Interviewer: How does an antibody grip a mostly helical site where leucines and a phenylalanine lie among lysines, glutamates and polar amides? The target is Negative regulator of transcription, and the binder is an antibody Fv.

Target sequence: MCSNEKARDWHRADVIAGLKKRKLSLSALSRQFGYAPTTLANALERHWPKGEQIIANALETKPEVIWPSRYQAGE

Starting heavy and light chains: VH: EVQLVESGGGLVKPGGSLRLSCAASGFDFGIAWMHWVRQTPEKRLEWVATIRGYPVYSYFPDSVKGRFTISRDNAKNSLYLQMNSLRAEDTAVYYCARQVFYVDGKLTDGLDVWGQGTTVTVSS VL: DIVMTQTPLSLSVTPGQPASISCKSSQRIVLGNGNTYLNWYLQKPGQSPQLLIYYASKRFSGVPDRFSGSGSGTDFTLKISRVEAEDVGVYYCMQTFQKPYTFGGGTKVEIK

Backbone model:
Amino acid sequence: MCSNEKARDWHRADVIAGLKKRKLSLSALSRQFGYAPTTLANALERHWPKGEQIIANALETKPEVIWPSRYQAGE
Amino acid sequence: EVQLVESGGGLVKPGGSLRLSCAASGFDFGIAWMHWVRQTPEKRLEWVATIRGYPVYSYFPDSVKGRFTISRDNAKNSLYLQMNSLRAEDTAVYYCARQVFYVDGKLTDGLDVWGQGTTVTVSS
Amino acid sequence: DIVMTQTPLSLSVTPGQPASISCKSSQRIVLGNGNTYLNWYLQKPGQSPQLLIYYASKRFSGVPDRFSGSGSGTDFTLKISRVEAEDVGVYYCMQTFQKPYTFGGGTKVEIK
């Protein structure tokens, strides 16, 4: 049985805290991209590449760093 | 039909300034990371700047930090490079390039679309 | 800064023969997610660079299967199984692991 050596997805609380530290919120980002205030939160729940890229950009990182489970290398 | 078209290159004296533009079409510009990469007369490629979408973050190597600024206008699908205090070693062909993490439903990376380049010559 | 060293500086290849280009990084360019942030580009004469390979070994869309990338850690290779006339140009490796992003010095591939 493999150990837990793979990078883990960020907890949703860490995503929200990261945004808050930058004076952002999921709802503000949603509205900036023309979505309803709650739409971008769907990226926390399921794989949605565009929403994930918006959040990762706001956190100054790449989507596969936040959600390794959604972005497997080598496929 | 993804396209990037650079403009604004030319001949300038040392210490001078130029502003380069890059017009983008055929993709969602607002979520793409945009880059400037230059190619010297010796054919070396050098990364010059990155700008992310909203919120805007920009990054530079030490060789141009403080002299160059990068900006974007997402409403006009346009990317800009303001170059100040130009030096002879800034002489190059300047390319804009995009980076996205999904293309046609497939995970990707790298600079997948480049413009044709615009030439900057810094000479006395 | 991560230094990317390409060898050879140039190759002269008979059409239909294989070619191999080396790129070495001064440090490991693998993140904890397992991804290796090494790209390969081809610049054909008179053209801008075009992406061939990303993640060290993944072919970009539309790139012929005669191109293959390999390696991990610090040692990377681009192979062309059978060189064609359209493959002439300068090949560059690039790391996007950390800023500043850096390119190899290039390898010119010629026919004959």

Designer: It has to cover the greasy surface while leaving polar groups with partners or water. Every structure and outcome here is predicted by computation, and none is measured. Numbering is sequential along each chain. I call antibody residues heavy or light; all others are the target's.

Initially, heavy Tyr54 lies against Leu29, Gln32 and Phe33, heavy Arg52 reaches Asn57 and Glu60, and light Tyr37 hydrogen-bonds to Glu64. Each design is made from and compared with the template, the best design so far.

Interviewer: What does heavy p.Gly30Leu + p.Ile31Thr do?

Designer: It ranks about level, so the template stays. Heavy Leu30 rests on Phe33, which glycine only grazes. Heavy Thr31 keeps Phe33 but loses isoleucine's contacts with Lys50, Gln53 and Ile54, so gain and loss may cancel.

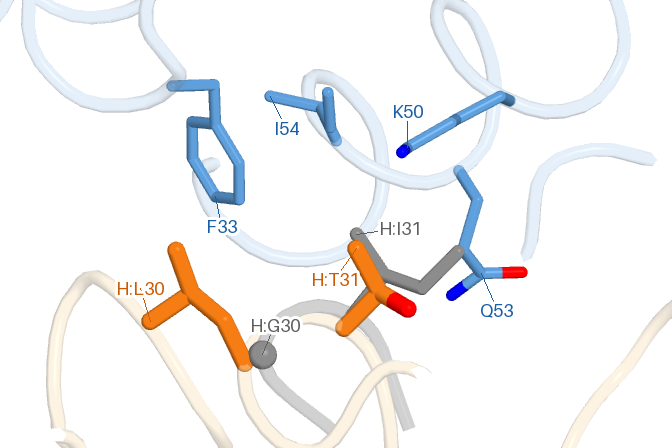
Heavy p.Gly30Leu + p.Ile31Thr, with old side chains gray, new ones orange, and target Phe33, Lys50, Gln53 and Ile54 blue. In every panel, a dashed line is a polar contact in that particular model; the description keeps to bonds found in a majority of the models.

Interviewer: And heavy p.Pro55Ala + light p.Tyr55Asn?

Designer: Predicted affinity is lower. In the template, heavy Pro55 sits against Leu24 and Ala58, and light Tyr55 hydrogen-bonds to Glu64. The smaller replacements may fall short, but the variant cannot be placed reliably.

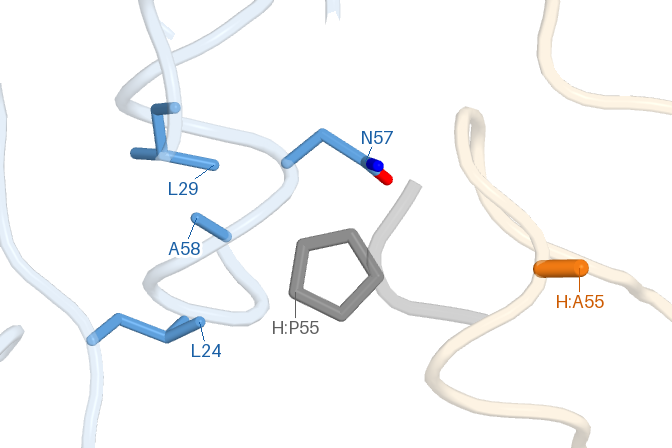
Heavy p.Pro55Ala, overlaid on the template's pose, near target Leu24 and Ala58.

Interviewer: What about heavy p.Tyr54Leu + p.Phe101Tyr?

Designer: This ranks lower, with an uncertain binding geometry. Leucine removes the ring beside Phe33, while tyrosine adds a hydroxyl where heavy Phe101 meets Gln53, Lys62 and Pro63. Either could be responsible.

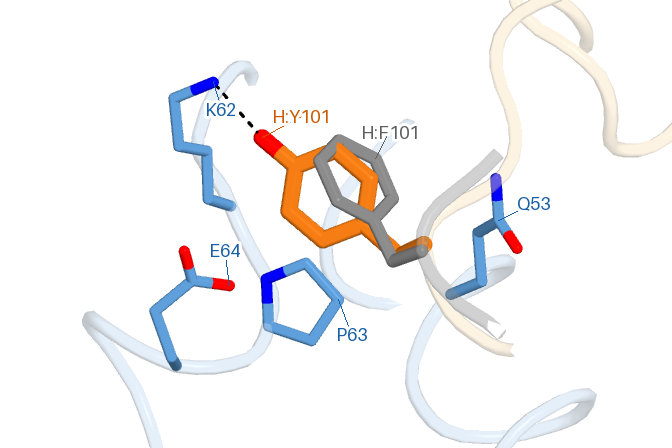
Heavy p.Phe101Tyr with target Gln53, Lys62, Pro63 and Glu64.

Interviewer: How does heavy p.Asp109Ile + light p.Tyr37Ala fare?

Designer: Its predicted affinity is lower. Alanine lacks the ring and hydroxyl with which light Tyr37 engages Lys62 and Glu64, and isoleucine removes a negative charge at the edge of Lys62. Without a dependable pose, those costs are only inferred.

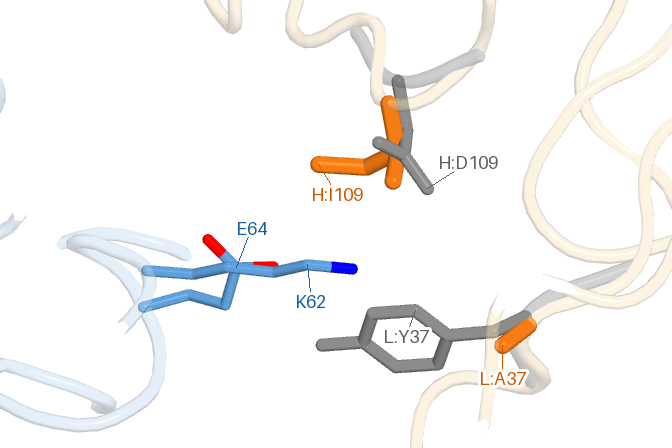
Heavy p.Asp109Ile + light p.Tyr37Ala, overlaid on the template's pose, with target Lys62 and Glu64.

Interviewer: And heavy p.Tyr57Asn + light p.Asn35Asp?

Designer: It ranks lower, and its placement is unresolved. Heavy Tyr57 covers Ala58 and Glu60 and hydrogen-bonds to the Ala58 backbone, perhaps beyond asparagine's reach. Light Asp35 might also repel Glu64, which the original amide skims.

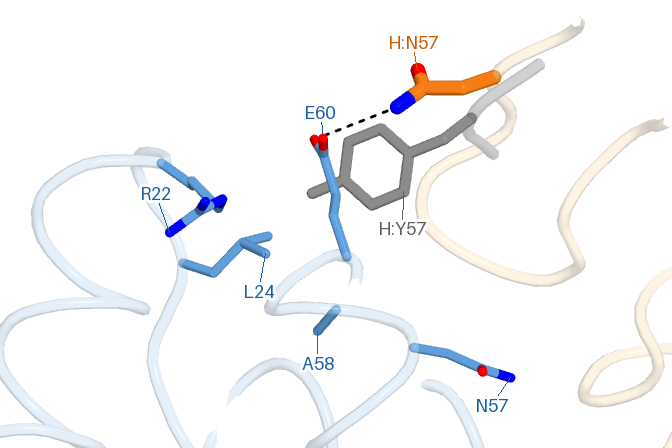
Heavy p.Tyr57Asn near target Asn57, Ala58 and Glu60.

Interviewer: What happens with heavy p.Gly30Met + p.Arg52Gln?

Designer: Predicted affinity is much higher, and this becomes the template. Heavy Met30 lies across Gln32 and Phe33, offering nonpolar surface that glycine lacks. Heavy Gln52 stays against Asn57 and hydrogen-bonds to its backbone, whereas arginine bonds to the Glu60 backbone.

The antibody shifts, bringing light Leu31 onto Val65 and light Asn33 onto Glu64, while heavy Ile31 leaves Lys50 and Gln53. The new seating may matter, but neither mutation can take sole credit.

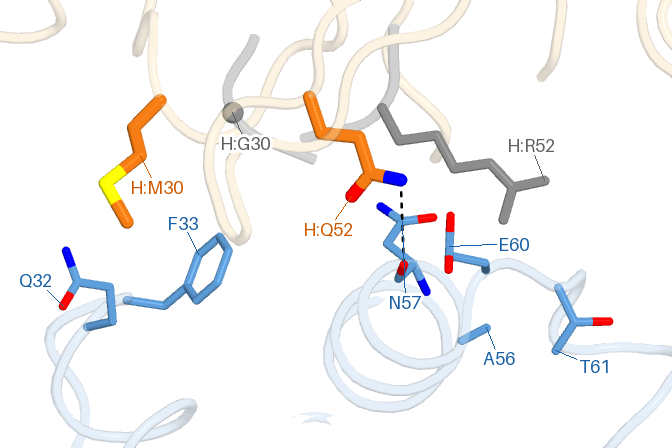
Heavy p.Gly30Met + p.Arg52Gln with target Gln32, Phe33, Asn57 and Glu60.

Interviewer: From there, heavy p.Tyr59Phe + light p.Tyr37Ser?

Designer: That ranks lower. Heavy Phe59 lacks the hydroxyl that bonds to Glu60, and light Ser37 loses the Glu64 bond and most of the Lys62 contact. Both glutamates seem to favor tyrosine partners, and new backbone bonds from heavy Ile31 apparently do not compensate.

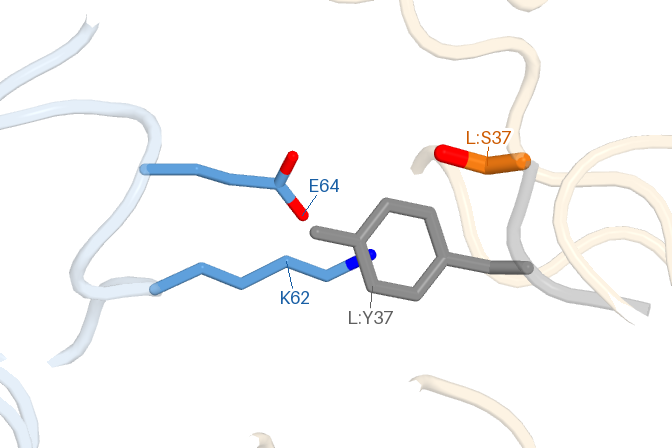
Light p.Tyr37Ser with target Lys62 and Glu64.

Interviewer: What of heavy p.Tyr57Asn + light p.Asn35Val?

Designer: Predicted affinity comes out lower. Heavy Asn57 retains contact with Glu60 but lets go of Ala58 and its backbone. Light Val35 cannot supply the side-chain hydrogen bond that asparagine now makes to Glu64. Lost polar pairing is a plausible cause.

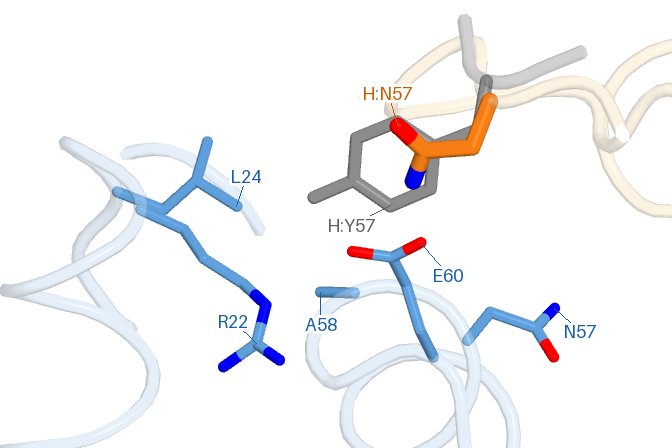
Heavy p.Tyr57Asn beside target Ala58 and Glu60.

Interviewer: And heavy p.Val100Ile + light p.Leu31Tyr?

Designer: It ranks higher, so both mutations enter the template. Light Tyr31 keeps leucine's Val65 contact and trades Glu64 for Lys62, whose long hydrocarbon stem can suit a ring. Heavy position 100 has no consistent target contact before or after, though an indirect effect is possible: heavy Leu107, in the same loop, gains Pro49 and Gln53.

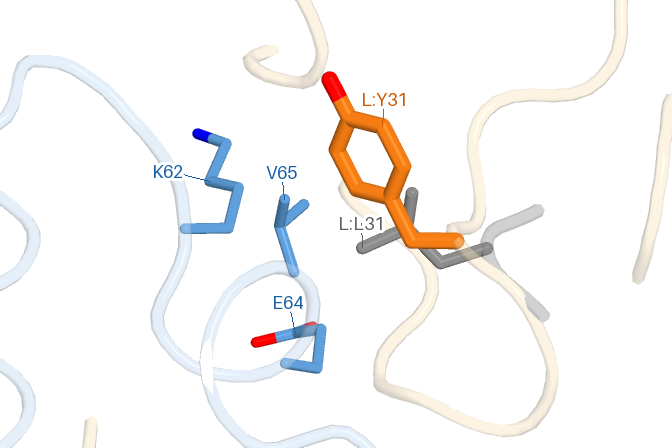
Light p.Leu31Tyr with target Lys62, Glu64 and Val65.

Interviewer: How about heavy p.Tyr57Phe + p.Tyr102Leu?

Designer: Predicted affinity is far lower. Heavy Phe57 still covers Ala58 and Glu60 but cannot make the hydroxyl's bond to the Ala58 backbone. Heavy Leu102 keeps Pro49 and loses Lys50, and heavy Leu107 leaves Pro49 and Gln53. Both sites may contribute.

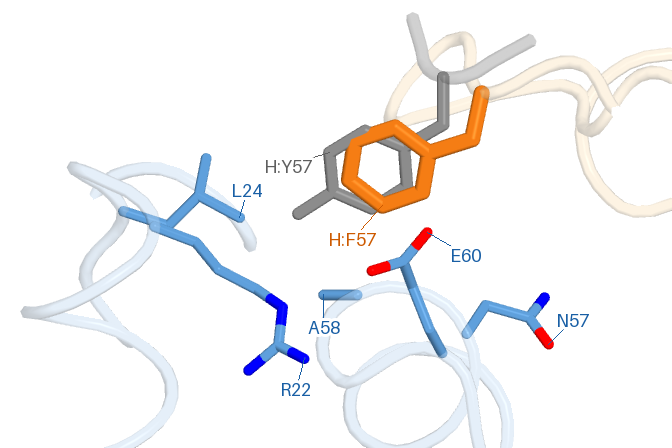
Heavy p.Tyr57Phe near target Asn57, Ala58 and Glu60.

Interviewer: What does heavy p.Met30Gly + p.Gln52Arg give?

Designer: A design that ranks much lower, with no trustworthy pose. In the template, heavy Met30 only brushes Gln32, while heavy Gln52 bonds to the Asn57 backbone. Restoring the starting residues supports the pair's value without separating their roles.

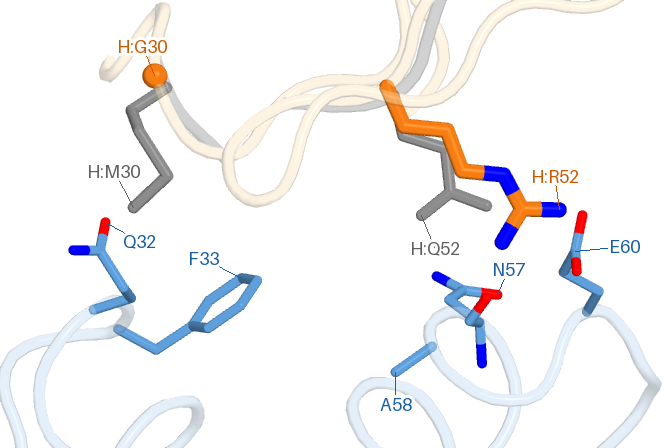
Heavy p.Met30Gly + p.Gln52Arg, overlaid on the template's pose, with target Gln32, Phe33 and Asn57.

Interviewer: And heavy p.Tyr102Asn + light p.Tyr31Trp?

Designer: This ranks far lower. Heavy Asn102 holds Pro49 but loses Lys50, and light Trp31 holds Val65 but loses Lys62. The antibody shifts, and although heavy Asp28 gains a salt bridge to Lys50, heavy Ile31 leaves Phe33 and heavy Tyr54 leaves Leu24. The nonpolar losses may outweigh the charge pairing.

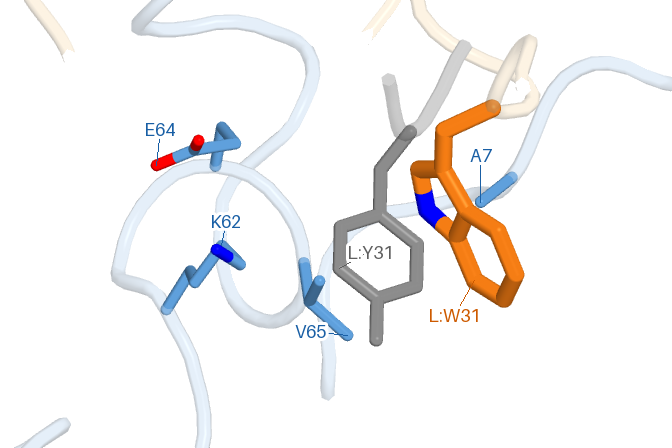
Light p.Tyr31Trp with target Lys62, Glu64 and Val65.

Interviewer: What about heavy p.Ile31Pro + light p.Tyr31Ile?

Designer: Predicted affinity is higher, making this the template. Light Ile31 adds Glu64 to tyrosine's contacts with Lys62 and Val65. Heavy Pro31 meets Phe33, as isoleucine does. The branched side chain may fit better, or proline may steady its loop.

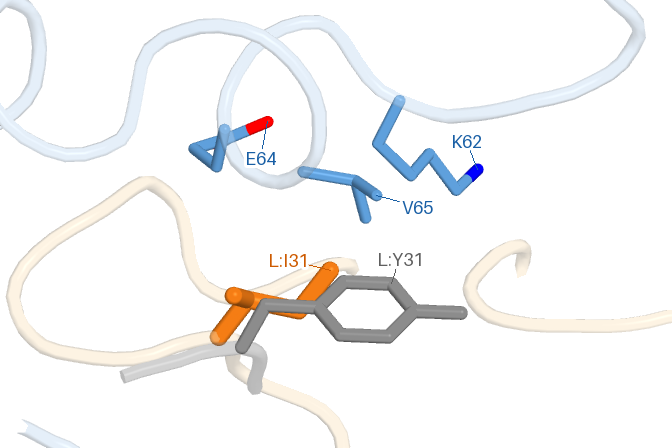
Light p.Tyr31Ile with target Lys62, Glu64 and Val65.

Interviewer: How does heavy p.Tyr54Leu + p.Phe101Ser compare?

Designer: It ranks much lower. Heavy Leu54 keeps Gln32 and Phe33 but misses Leu24 and Leu29, and heavy Met30 and heavy Pro31 both leave Phe33. Heavy Ser101 still meets Gln53. Poorer coverage of the hydrophobic patch is a likely cost, though either lost ring could matter.

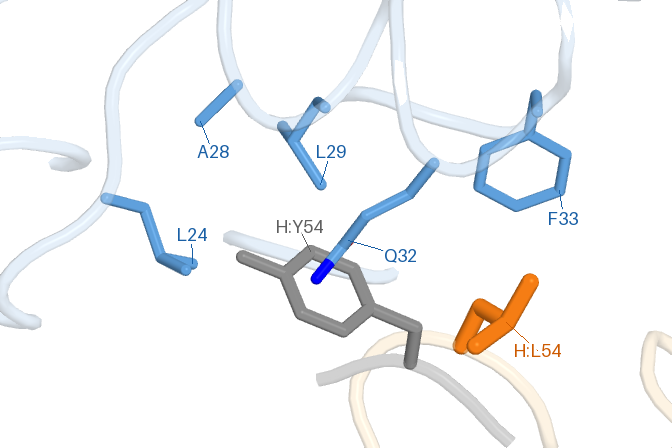
Heavy p.Tyr54Leu with target Leu24, Leu29, Gln32 and Phe33.

Interviewer: And heavy p.Gln52Thr + light p.Asn35Phe?

Designer: Here predicted affinity is lower. The shorter heavy Thr52 scarcely reaches Asn57 and loses the bond to its backbone. Light Phe35 spreads over Glu64, Tyr71, Gln72 and Ala73 but gives up asparagine's hydrogen bonds to Glu64. Broader contact seems a poor exchange for those bonds.

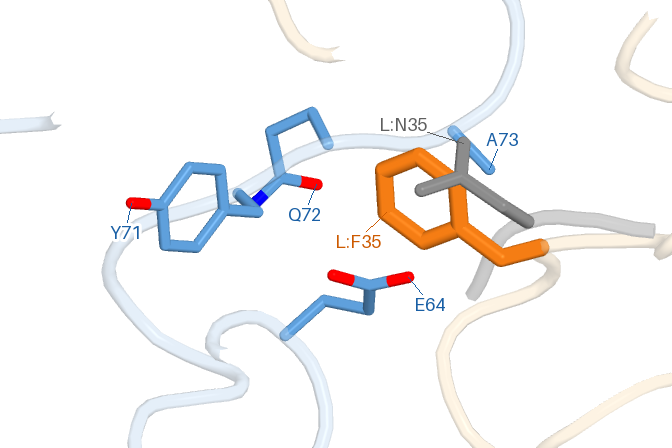
Light p.Asn35Phe, with the template overlaid on the new pose, near target Glu64, Tyr71, Gln72 and Ala73.

Interviewer: What comes of heavy p.Tyr54Arg + light p.Gly34Ala?

Designer: The design ranks far lower and docks differently. Heavy Arg54 abandons the hydrophobic patch for glancing contact with Trp10, Thr61 and Val65. Light Ala34 lands on Pro49 and Gln53, whereas glycine skims Glu64 and Tyr71. A charge may suit the patch badly, or the light loop may need glycine's flexibility.

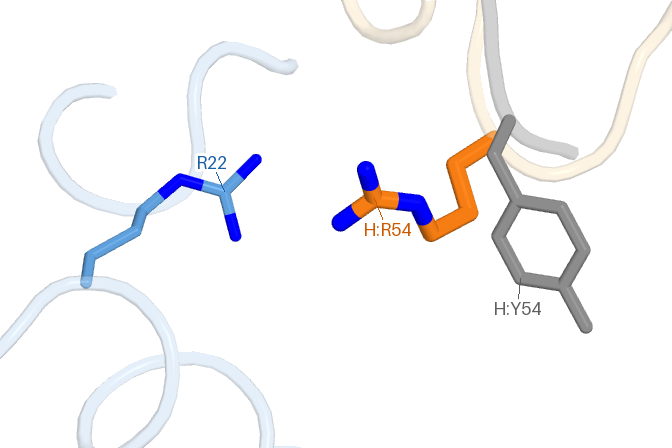
Heavy p.Tyr54Arg, with the template overlaid on the new pose and target Arg22 drawn.

Interviewer: And heavy p.Tyr54Phe + p.Tyr102Leu?

Designer: Predicted affinity is much lower, which the contacts do not explain. Heavy Phe54 keeps Leu24, Leu29, Gln32 and Phe33, and heavy Leu102 keeps Lys50. Each design replacing heavy Tyr102 ranks far lower, which casts suspicion there, but each carries another mutation.

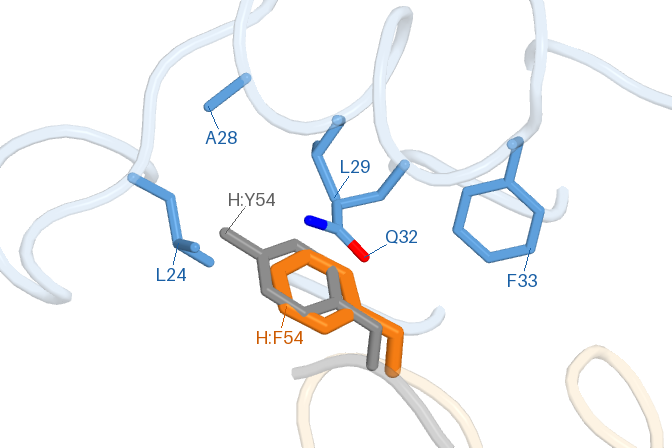
Heavy p.Tyr54Phe with target Leu24, Leu29, Gln32 and Phe33.

Interviewer: What about heavy p.Phe101Val + light p.Asn35His?

Designer: It ranks lower. Heavy Val101 still meets Gln53, and light His35 preserves the Glu64 bonds while adding Tyr71, Gly74 and Glu75. The cost may lie elsewhere: heavy Pro31 leaves Phe33, heavy Gln52 loses its Asn57 bond, and light Ile31 leaves Val65.

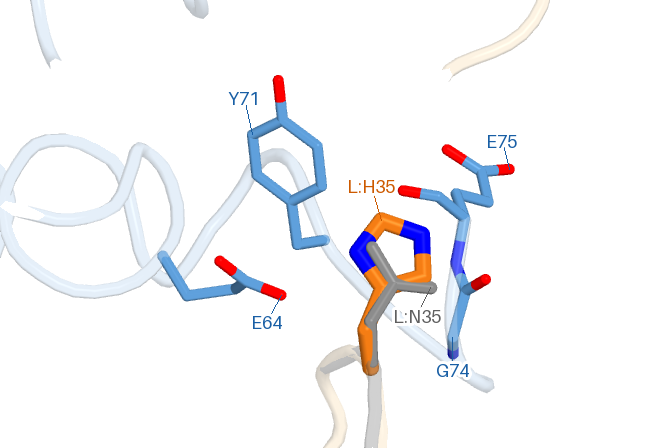
Light p.Asn35His with target Glu64, Tyr71, Gly74 and Glu75.

Interviewer: Which design ranks highest overall?

Designer: The one carrying heavy p.Gly30Met + p.Ile31Pro + p.Arg52Gln + p.Val100Ile + light p.Leu31Ile. Its predicted affinity is far higher than the starting antibody's, and its interface is modelled with confidence.

Its sequences: VH: EVQLVESGGGLVKPGGSLRLSCAASGFDFMPAWMHWVRQTPEKRLEWVATIQGYPVYSYFPDSVKGRFTISRDNAKNSLYLQMNSLRAEDTAVYYCARQIFYVDGKLTDGLDVWGQGTTVTVSS VL: DIVMTQTPLSLSVTPGQPASISCKSSQRIVIGNGNTYLNWYLQKPGQSPQLLIYYASKRFSGVPDRFSGSGSGTDFTLKISRVEAEDVGVYYCMQTFQKPYTFGGGTKVEIK

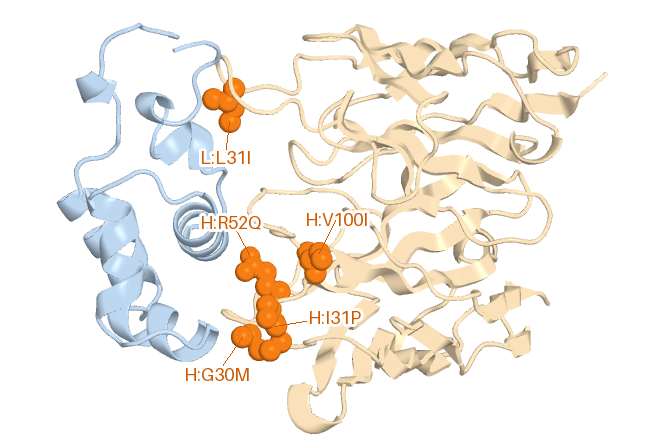
The whole final complex, with the target pale blue, the antibody pale orange, and side chains that differ from the start as orange spheres.

Interviewer: So what does this target want from a binder?

Designer: The predictions favor nonpolar cover over Leu24, Leu29 and Phe33, supplied by the ring of heavy Tyr54 with heavy Met30, heavy Pro31 and heavy Pro55 around it. Alongside, they favor hydrogen-bonding side chains of the right reach: heavy Gln52 to the Asn57 backbone, heavy Tyr57 to the Ala58 backbone, and heavy Tyr59 to Glu60.

Bulky heavy Phe101, heavy Tyr102 and heavy Leu107 cover the stretch formed by Pro49, Lys50 and Gln53. Light Asn35 and light Tyr37 give Glu64 neutral hydrogen-bond partners, while branched light Ile31 fits against Lys62, Glu64 and Val65.

The predictions disfavor shrinking the interface aromatics, removing bonded hydroxyls, putting a charge on the hydrophobic patch, and trading hydrogen bonds for bulk. Because the mutations come in pairs, each single-position preference remains an inference.